Interviewer: The target is the bacterial transcription elongation factor GreA: MLDVLKRRLSEEIERLTHELRVVLPQAIRKAVEHGDLRENAEYKSALERQQFVQARLSHLSRRLEELARIDLADIPVDRVGFGSRVTVRDVKTGQRETYTLVLGDYIDLEGGQISVASPLGKALLGKRPGDEVVLRLPRGERRLRIEELQTLPQMVESGDAPE

The starting design is a 91-residue minibinder: SGLEEVFRFAREDPEEFIELVKKAYIRVPAGESAPEFFSLLYDLGEKAARGEDVRKSIEEIRRFREKHPESAENYIRVLLFEIRKYKREQQ

Co-folded model of the target and the binder:
């Protein structure tokens, strides 16, 4: 299953690379050659798409490198690990948050991603539902209880694996 | 700028700012600069909550950003995310 995820990422990377190297340069050249008002709009659209594709390729390449370093057989089925989706509750406030553990520095904050290298990520690694973790802050601490866990092997088996 | 948004929120709601600083701290990658930067943010929030002059704290945070621009940008990005998330949830 992890090989399927790697293959899907590689295929998307290949598709976007073709767009960046072939399709967009052709569109930009045509837009520059014509120079009318319509071509100016197409030129700006092509440049915006080019910037988007470059950023997405950088992101997907980092994701593929992260996955390439992982052996799925070494990821615990029943403990927090790489790719786990974890729901925690702050013991003091009762507030719940859901996070997905990832590698790397460029994190989808809106998607609830956290780095395994962060204080929270480090504290959660290897834990099980019902476990509590203590996070030391520059001033004070937070205590969180793990209430729900879905590991990467579980996601792969159920067909809900994230990219 | 994003840092000006941070300073504005710290003045507007300093007690909540302190809580959001805590939330942001646990999400940033562990680095040697993170404890220093977030301690400066705590100082800012505490001074603002007490009604004290925050200009010195703001200058220290700007100086940190000049010395550690890549780290500071990452820390600010995470803190702004928490601030903006909080504001959306207040509707």

How does it sit?

Designer: On binder helix 2, K22, Y25 and I26 cover the target's L120, L135, L137 and P138, while R27 lies against its I114. On helix 3, Y42, D43 and E46 meet the target's R139. On helix 5, F81 rests on the target's L109 and E110, and R88 forms a salt bridge to that glutamate. All structures and binding outcomes here are computed, not measured.

Interviewer: Does Y25H with D43I disrupt association with the target?

Designer: Yes, predicted association suffers, so the starting design remains our reference, the best so far. Y25 lies against the target's L137 and P138, and D43 pairs with its R139. Histidine offers a smaller, more polar ring and isoleucine no charge. Either could matter, and the mutant has no reliable pose.

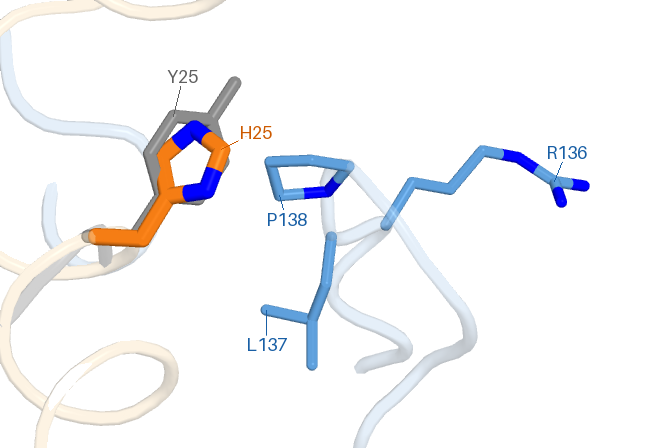
Y25H overlaid on the earlier pose near target L137 and P138, with the old side chain gray, the new one orange and target residues blue. Here and below, any dashes link polar atoms that lie close in one sampled model; some don't hold up in repeat predictions, and the text doesn't count them.

Interviewer: Does the R27M mutant bind less well than the reference?

Designer: No, it is predicted to bind about as well, and is not kept. Arginine hydrogen-bonds to the backbone of target Q113 and touches I114, whereas methionine only grazes target L109 and S118. That hydrogen bond appears dispensable.

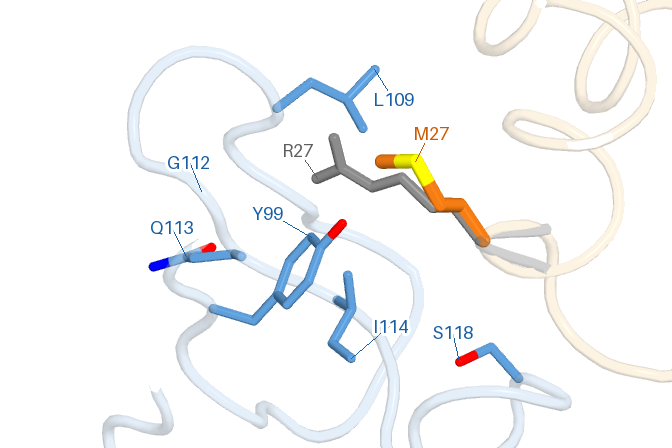
R27M beside target L109, Q113, I114 and S118.

Interviewer: Is A30D with F81H predicted to be the better binder?

Designer: No, it is predicted comparable, so the reference stands. D30 keeps the backbone hydrogen bond to target A117, touches P119 and adds a salt bridge to K122. H81 stays against target L109 and E110 and hydrogen-bonds to the latter. The extra polar contacts may only repay the cost of shedding water.

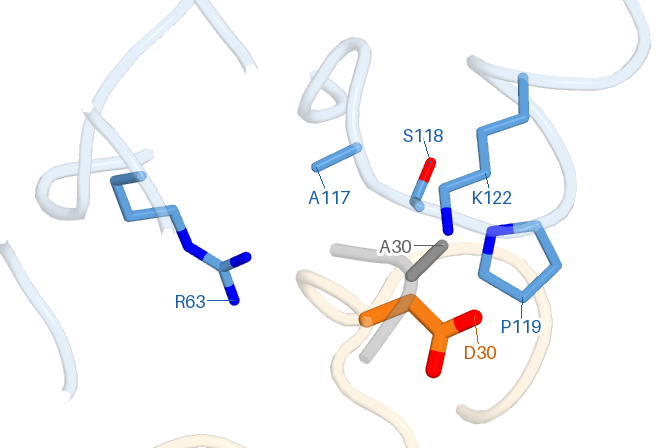
A30D near target A117, P119 and K122, with the old binder overlaid on the new pose.

Interviewer: Do R27N and F81W disrupt association?

Designer: Yes, severely in the prediction, which finds no dependable pose. Asparagine may be too short and polar to replace arginine beside target I114, or tryptophan too bulky against L109 and E110. The pair doesn't tell us which.

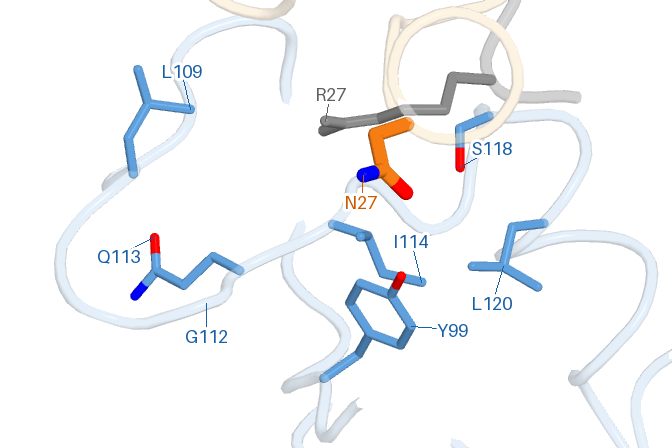
R27N near target Q113 and I114.

Interviewer: Does I26Q with R27W bind less well?

Designer: Yes, far less well by prediction, again without a trustworthy pose. Glutamine brings a polar amide where isoleucine nestles against target L120 and L135, and tryptophan puts a rigid ring where flexible arginine meets I114. Both are plausible causes.

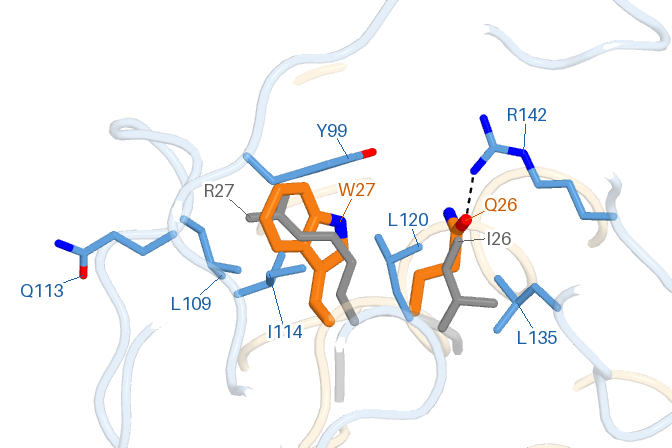
I26Q and R27W near target I114, L120 and L135.

Interviewer: Is Y42L the better binder?

Designer: Yes, it is predicted better and becomes the reference. Leucine touches target P138 and R139 just as tyrosine does, so the contacts don't explain the gain. Perhaps a smaller aliphatic side chain fits that loop more comfortably.

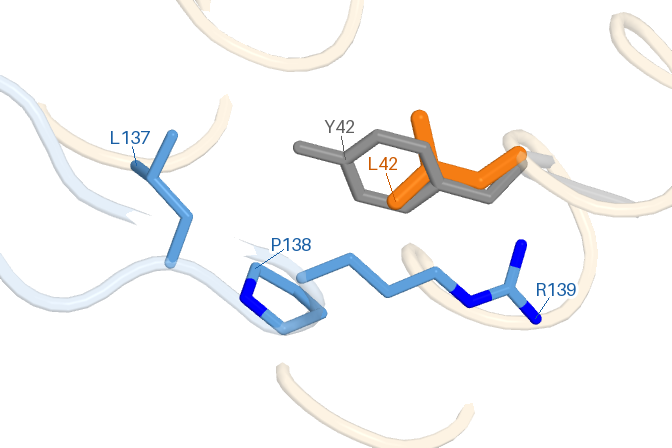
Y42L beside target P138 and R139.

Interviewer: Do P35K and F38I disrupt association?

Designer: Yes, modelled association weakens, and we keep Y42L alone. Both original residues brush target P138. I38 now packs against it, but K35 makes no lasting contact. Binder V78 also reaches target L109, so the contacts give little reason for the decline.

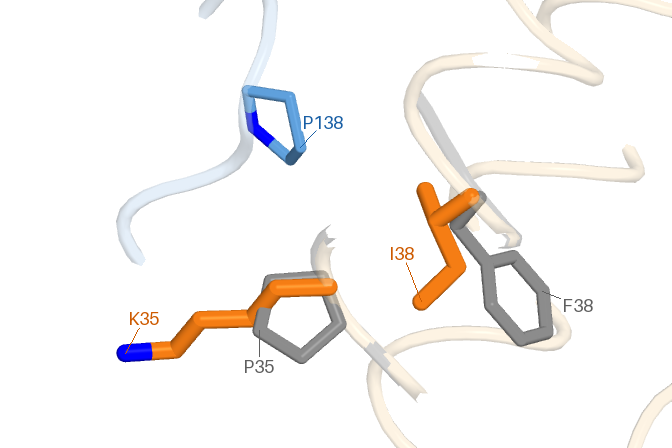
P35K and F38I near target P138, with the old binder overlaid on the new pose.

Interviewer: Does I26T with F81Y bind less well?

Designer: Yes, predicted binding is weaker. Threonine keeps the backbone hydrogen bond to target L120 and adds a hydrogen bond to R142, but stops packing against L120. Y81 retains its contacts and bonds to the backbone of target L109, while binder R27 leaves target I114. The new hydrogen bonds may not make up for lost hydrophobic contact.

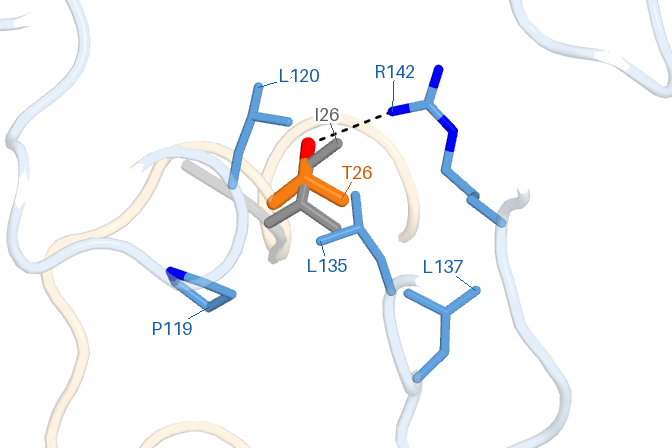
I26T among target L120, L135 and R142.

Interviewer: Is I26V with F38L the better binder?

Designer: No, it is predicted worse. Valine keeps isoleucine's contacts and adds target P119, and V78 reaches target L109. L38 settles onto target P138, but binder Y25 and L42 both lose that proline. The substitutions may shift how the helices sit.

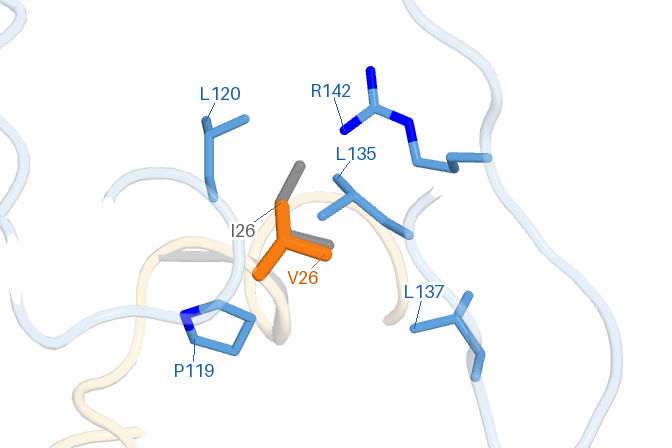
I26V among target P119, L120 and L135.

Interviewer: Does A30S disrupt association?

Designer: No, predicted association is essentially unaffected, and the reference stays. Serine retains the backbone bond to target A117 and adds another hydrogen bond to that backbone, but gives up alanine's contact with P119. It looks like an even trade.

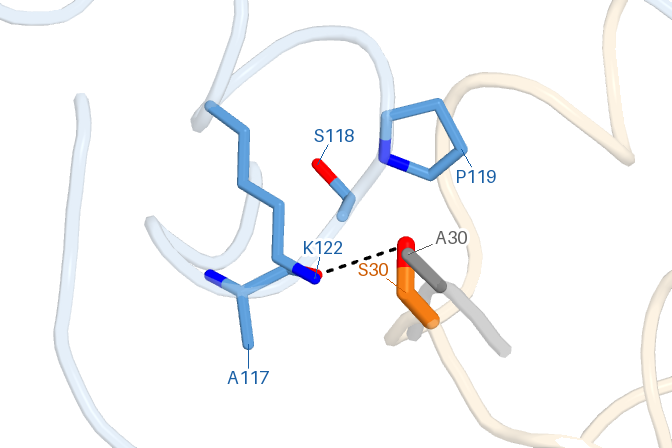
A30S beside target A117 and P119.

Interviewer: Does I26F with E46D bind less well?

Designer: Yes, predicted binding falls sharply, and no convincing pose emerges. Phenylalanine may crowd the space isoleucine fills at target L120 and L135. Aspartate, one carbon shorter than glutamate, may also struggle to keep the salt bridge to target R139.

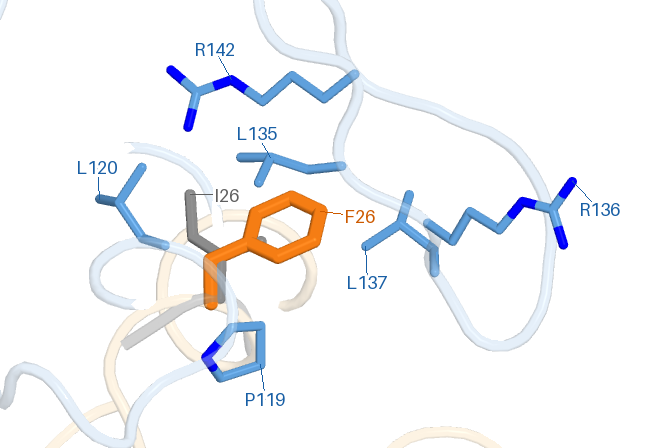
I26F near target L120 and L135.

Interviewer: Is I26L with F38Q the better binder?

Designer: No, it is predicted worse. Leucine keeps the backbone bond to target L120, but its side chain leaves that residue and lies against L135, L137 and R142. Q38 packs against target P138. Binder K22 loses target L137 and L42 loses P138, despite new contacts from binder K23, Y25 and R27. Isoleucine's shape may matter, though F38Q could be responsible.

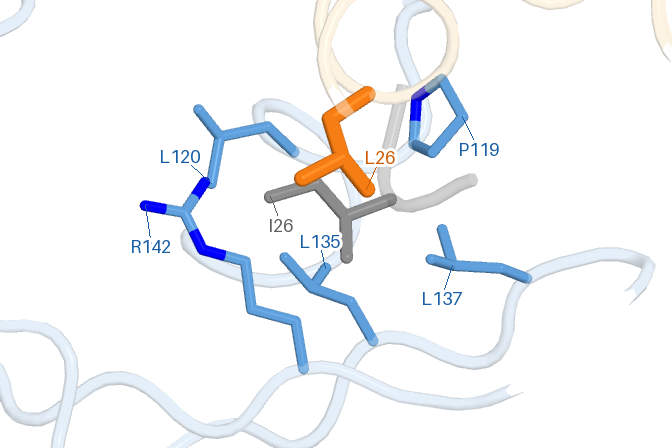
I26L among target L120, L135, L137 and R142.

Interviewer: Do R27M and F38I together disrupt association?

Designer: No, they are predicted to promote it, and both join Y42L in the reference. Methionine keeps target I114 while giving up Y99 and the Q113 hydrogen bond. I38 packs against target P138, which phenylalanine only skims. Binder K23 gains a salt bridge to target E97, and P29 settles onto target A117 and S118, though A30 loses its backbone bond and L42 its contact with P138. Neither substitution brought a gain in its earlier setting, so the benefit may depend on the combination.

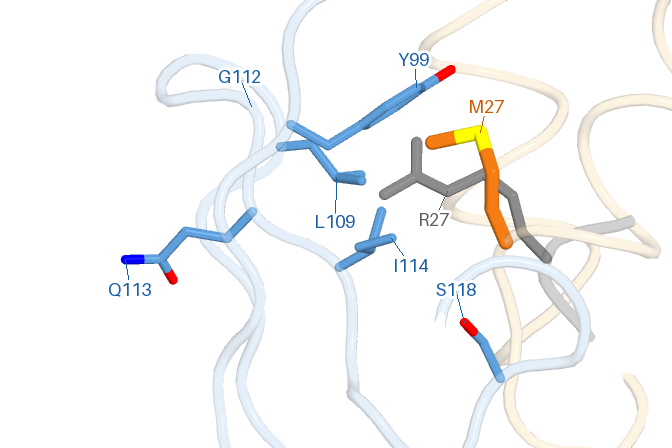
R27M near target Y99, Q113 and I114.

Interviewer: Does I18K with S39E bind less well?

Designer: No, about as well in the model, and neither is adopted. Binder position 18 has no stable target contact before or after. E39 turns serine's glancing contact with target P138 and R139 into a salt bridge with R139.

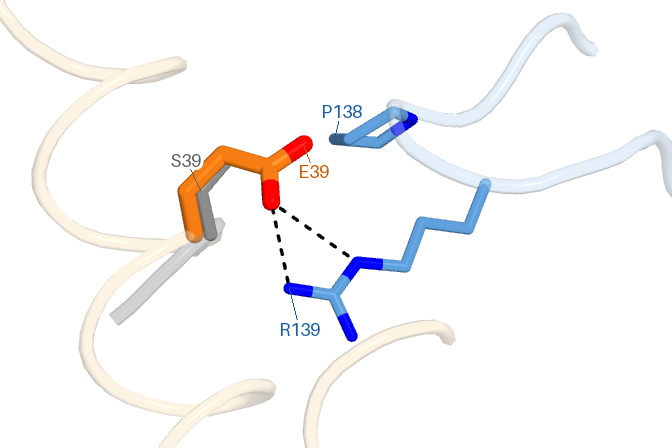
S39E beside target P138 and R139.

Interviewer: Is P35K with S39E the better binder?

Designer: No, it is predicted comparable, leaving the reference unchanged. E39 again pairs with target R139, K35 gives up proline's light touch on P138, and binder I26 picks up target R142. P35K seems tolerable in this setting.

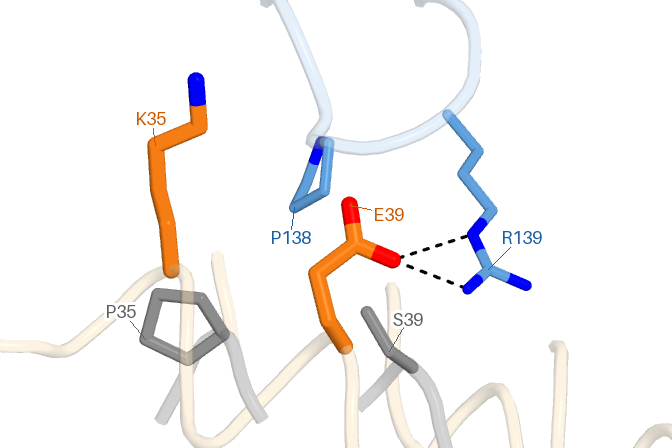
P35K and S39E near target P138 and R139.

Interviewer: Does S39E alone disrupt association?

Designer: No, predicted association barely changes, so it is not kept. The salt bridge forms again, but target R139 already has binder D43 and E46 as partners. A third acid probably has little to add.

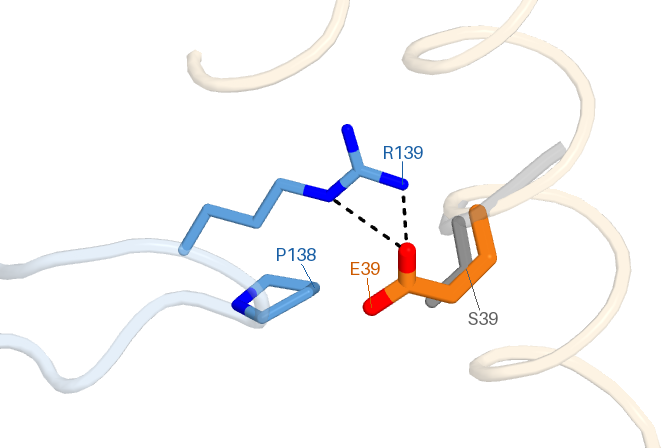
S39E on its own, with target P138 and R139.

Interviewer: Does I18K with S33G bind less well?

Designer: No, it is predicted to bind better, and both substitutions are kept. Neither position holds a steady target contact before or after, so any explanation is indirect. Glycine may let the binder's loop relax, and lysine may suit an exposed spot on helix 2. I18K brought no gain alongside S39E, which hints at glycine, but S33G is never tested alone.

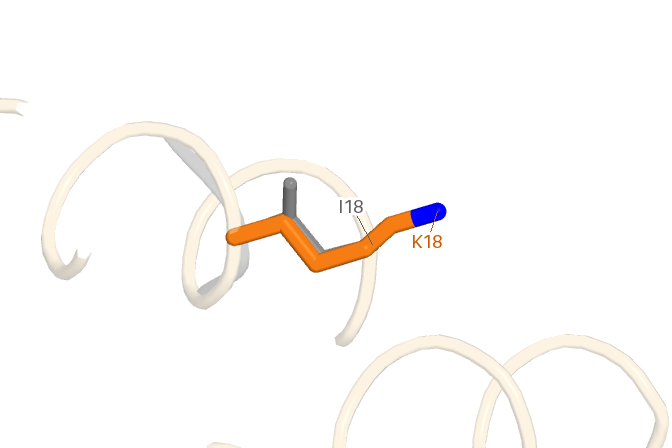
I18K, with no target residue close enough to be drawn.

Interviewer: Which design is best overall?

Designer: The one carrying I18K, R27M, S33G, F38I and Y42L. It is predicted to bind far better than the start, with a confidently modelled interface: SGLEEVFRFAREDPEEFKELVKKAYIMVPAGEGAPEFISLLLDLGEKAARGEDVRKSIEEIRRFREKHPESAENYIRVLLFEIRKYKREQQ

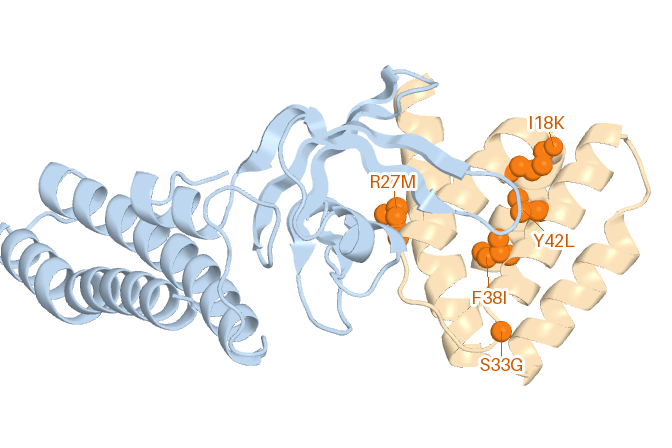
The final complex, with the target pale blue, the binder pale orange and side chains that differ from the start as orange spheres.

Interviewer: What does this target want from a binder?

Designer: The predictions favor a hydrophobic core of well-fitted side chains. Binder I26 sits on target L120 and L135, with a backbone bond to L120, and K22 and Y25 cover target L137, with Y25 also on P138. Medium-sized nonpolar residues suit the surrounding positions: M27 on target I114, I38 on P138 and L42 against R139. Binder P29 rests on target S115, A117 and S118, while V78 and the ring of F81 cover target L109.

Complementary charges complete the interface: binder D43 and E46 for target R139, K23 and K85 for E97, and R88 for E110.

The predictions discourage replacing I26, since every mutant that does so fares worse, although each carries a second substitution. The same caveat applies to tryptophan at 27 or 81, asparagine at 27, histidine at 25, and removing or shortening the acids at 43 and 46. Extra polar contacts from positions 30 and 39 bring no predicted gain.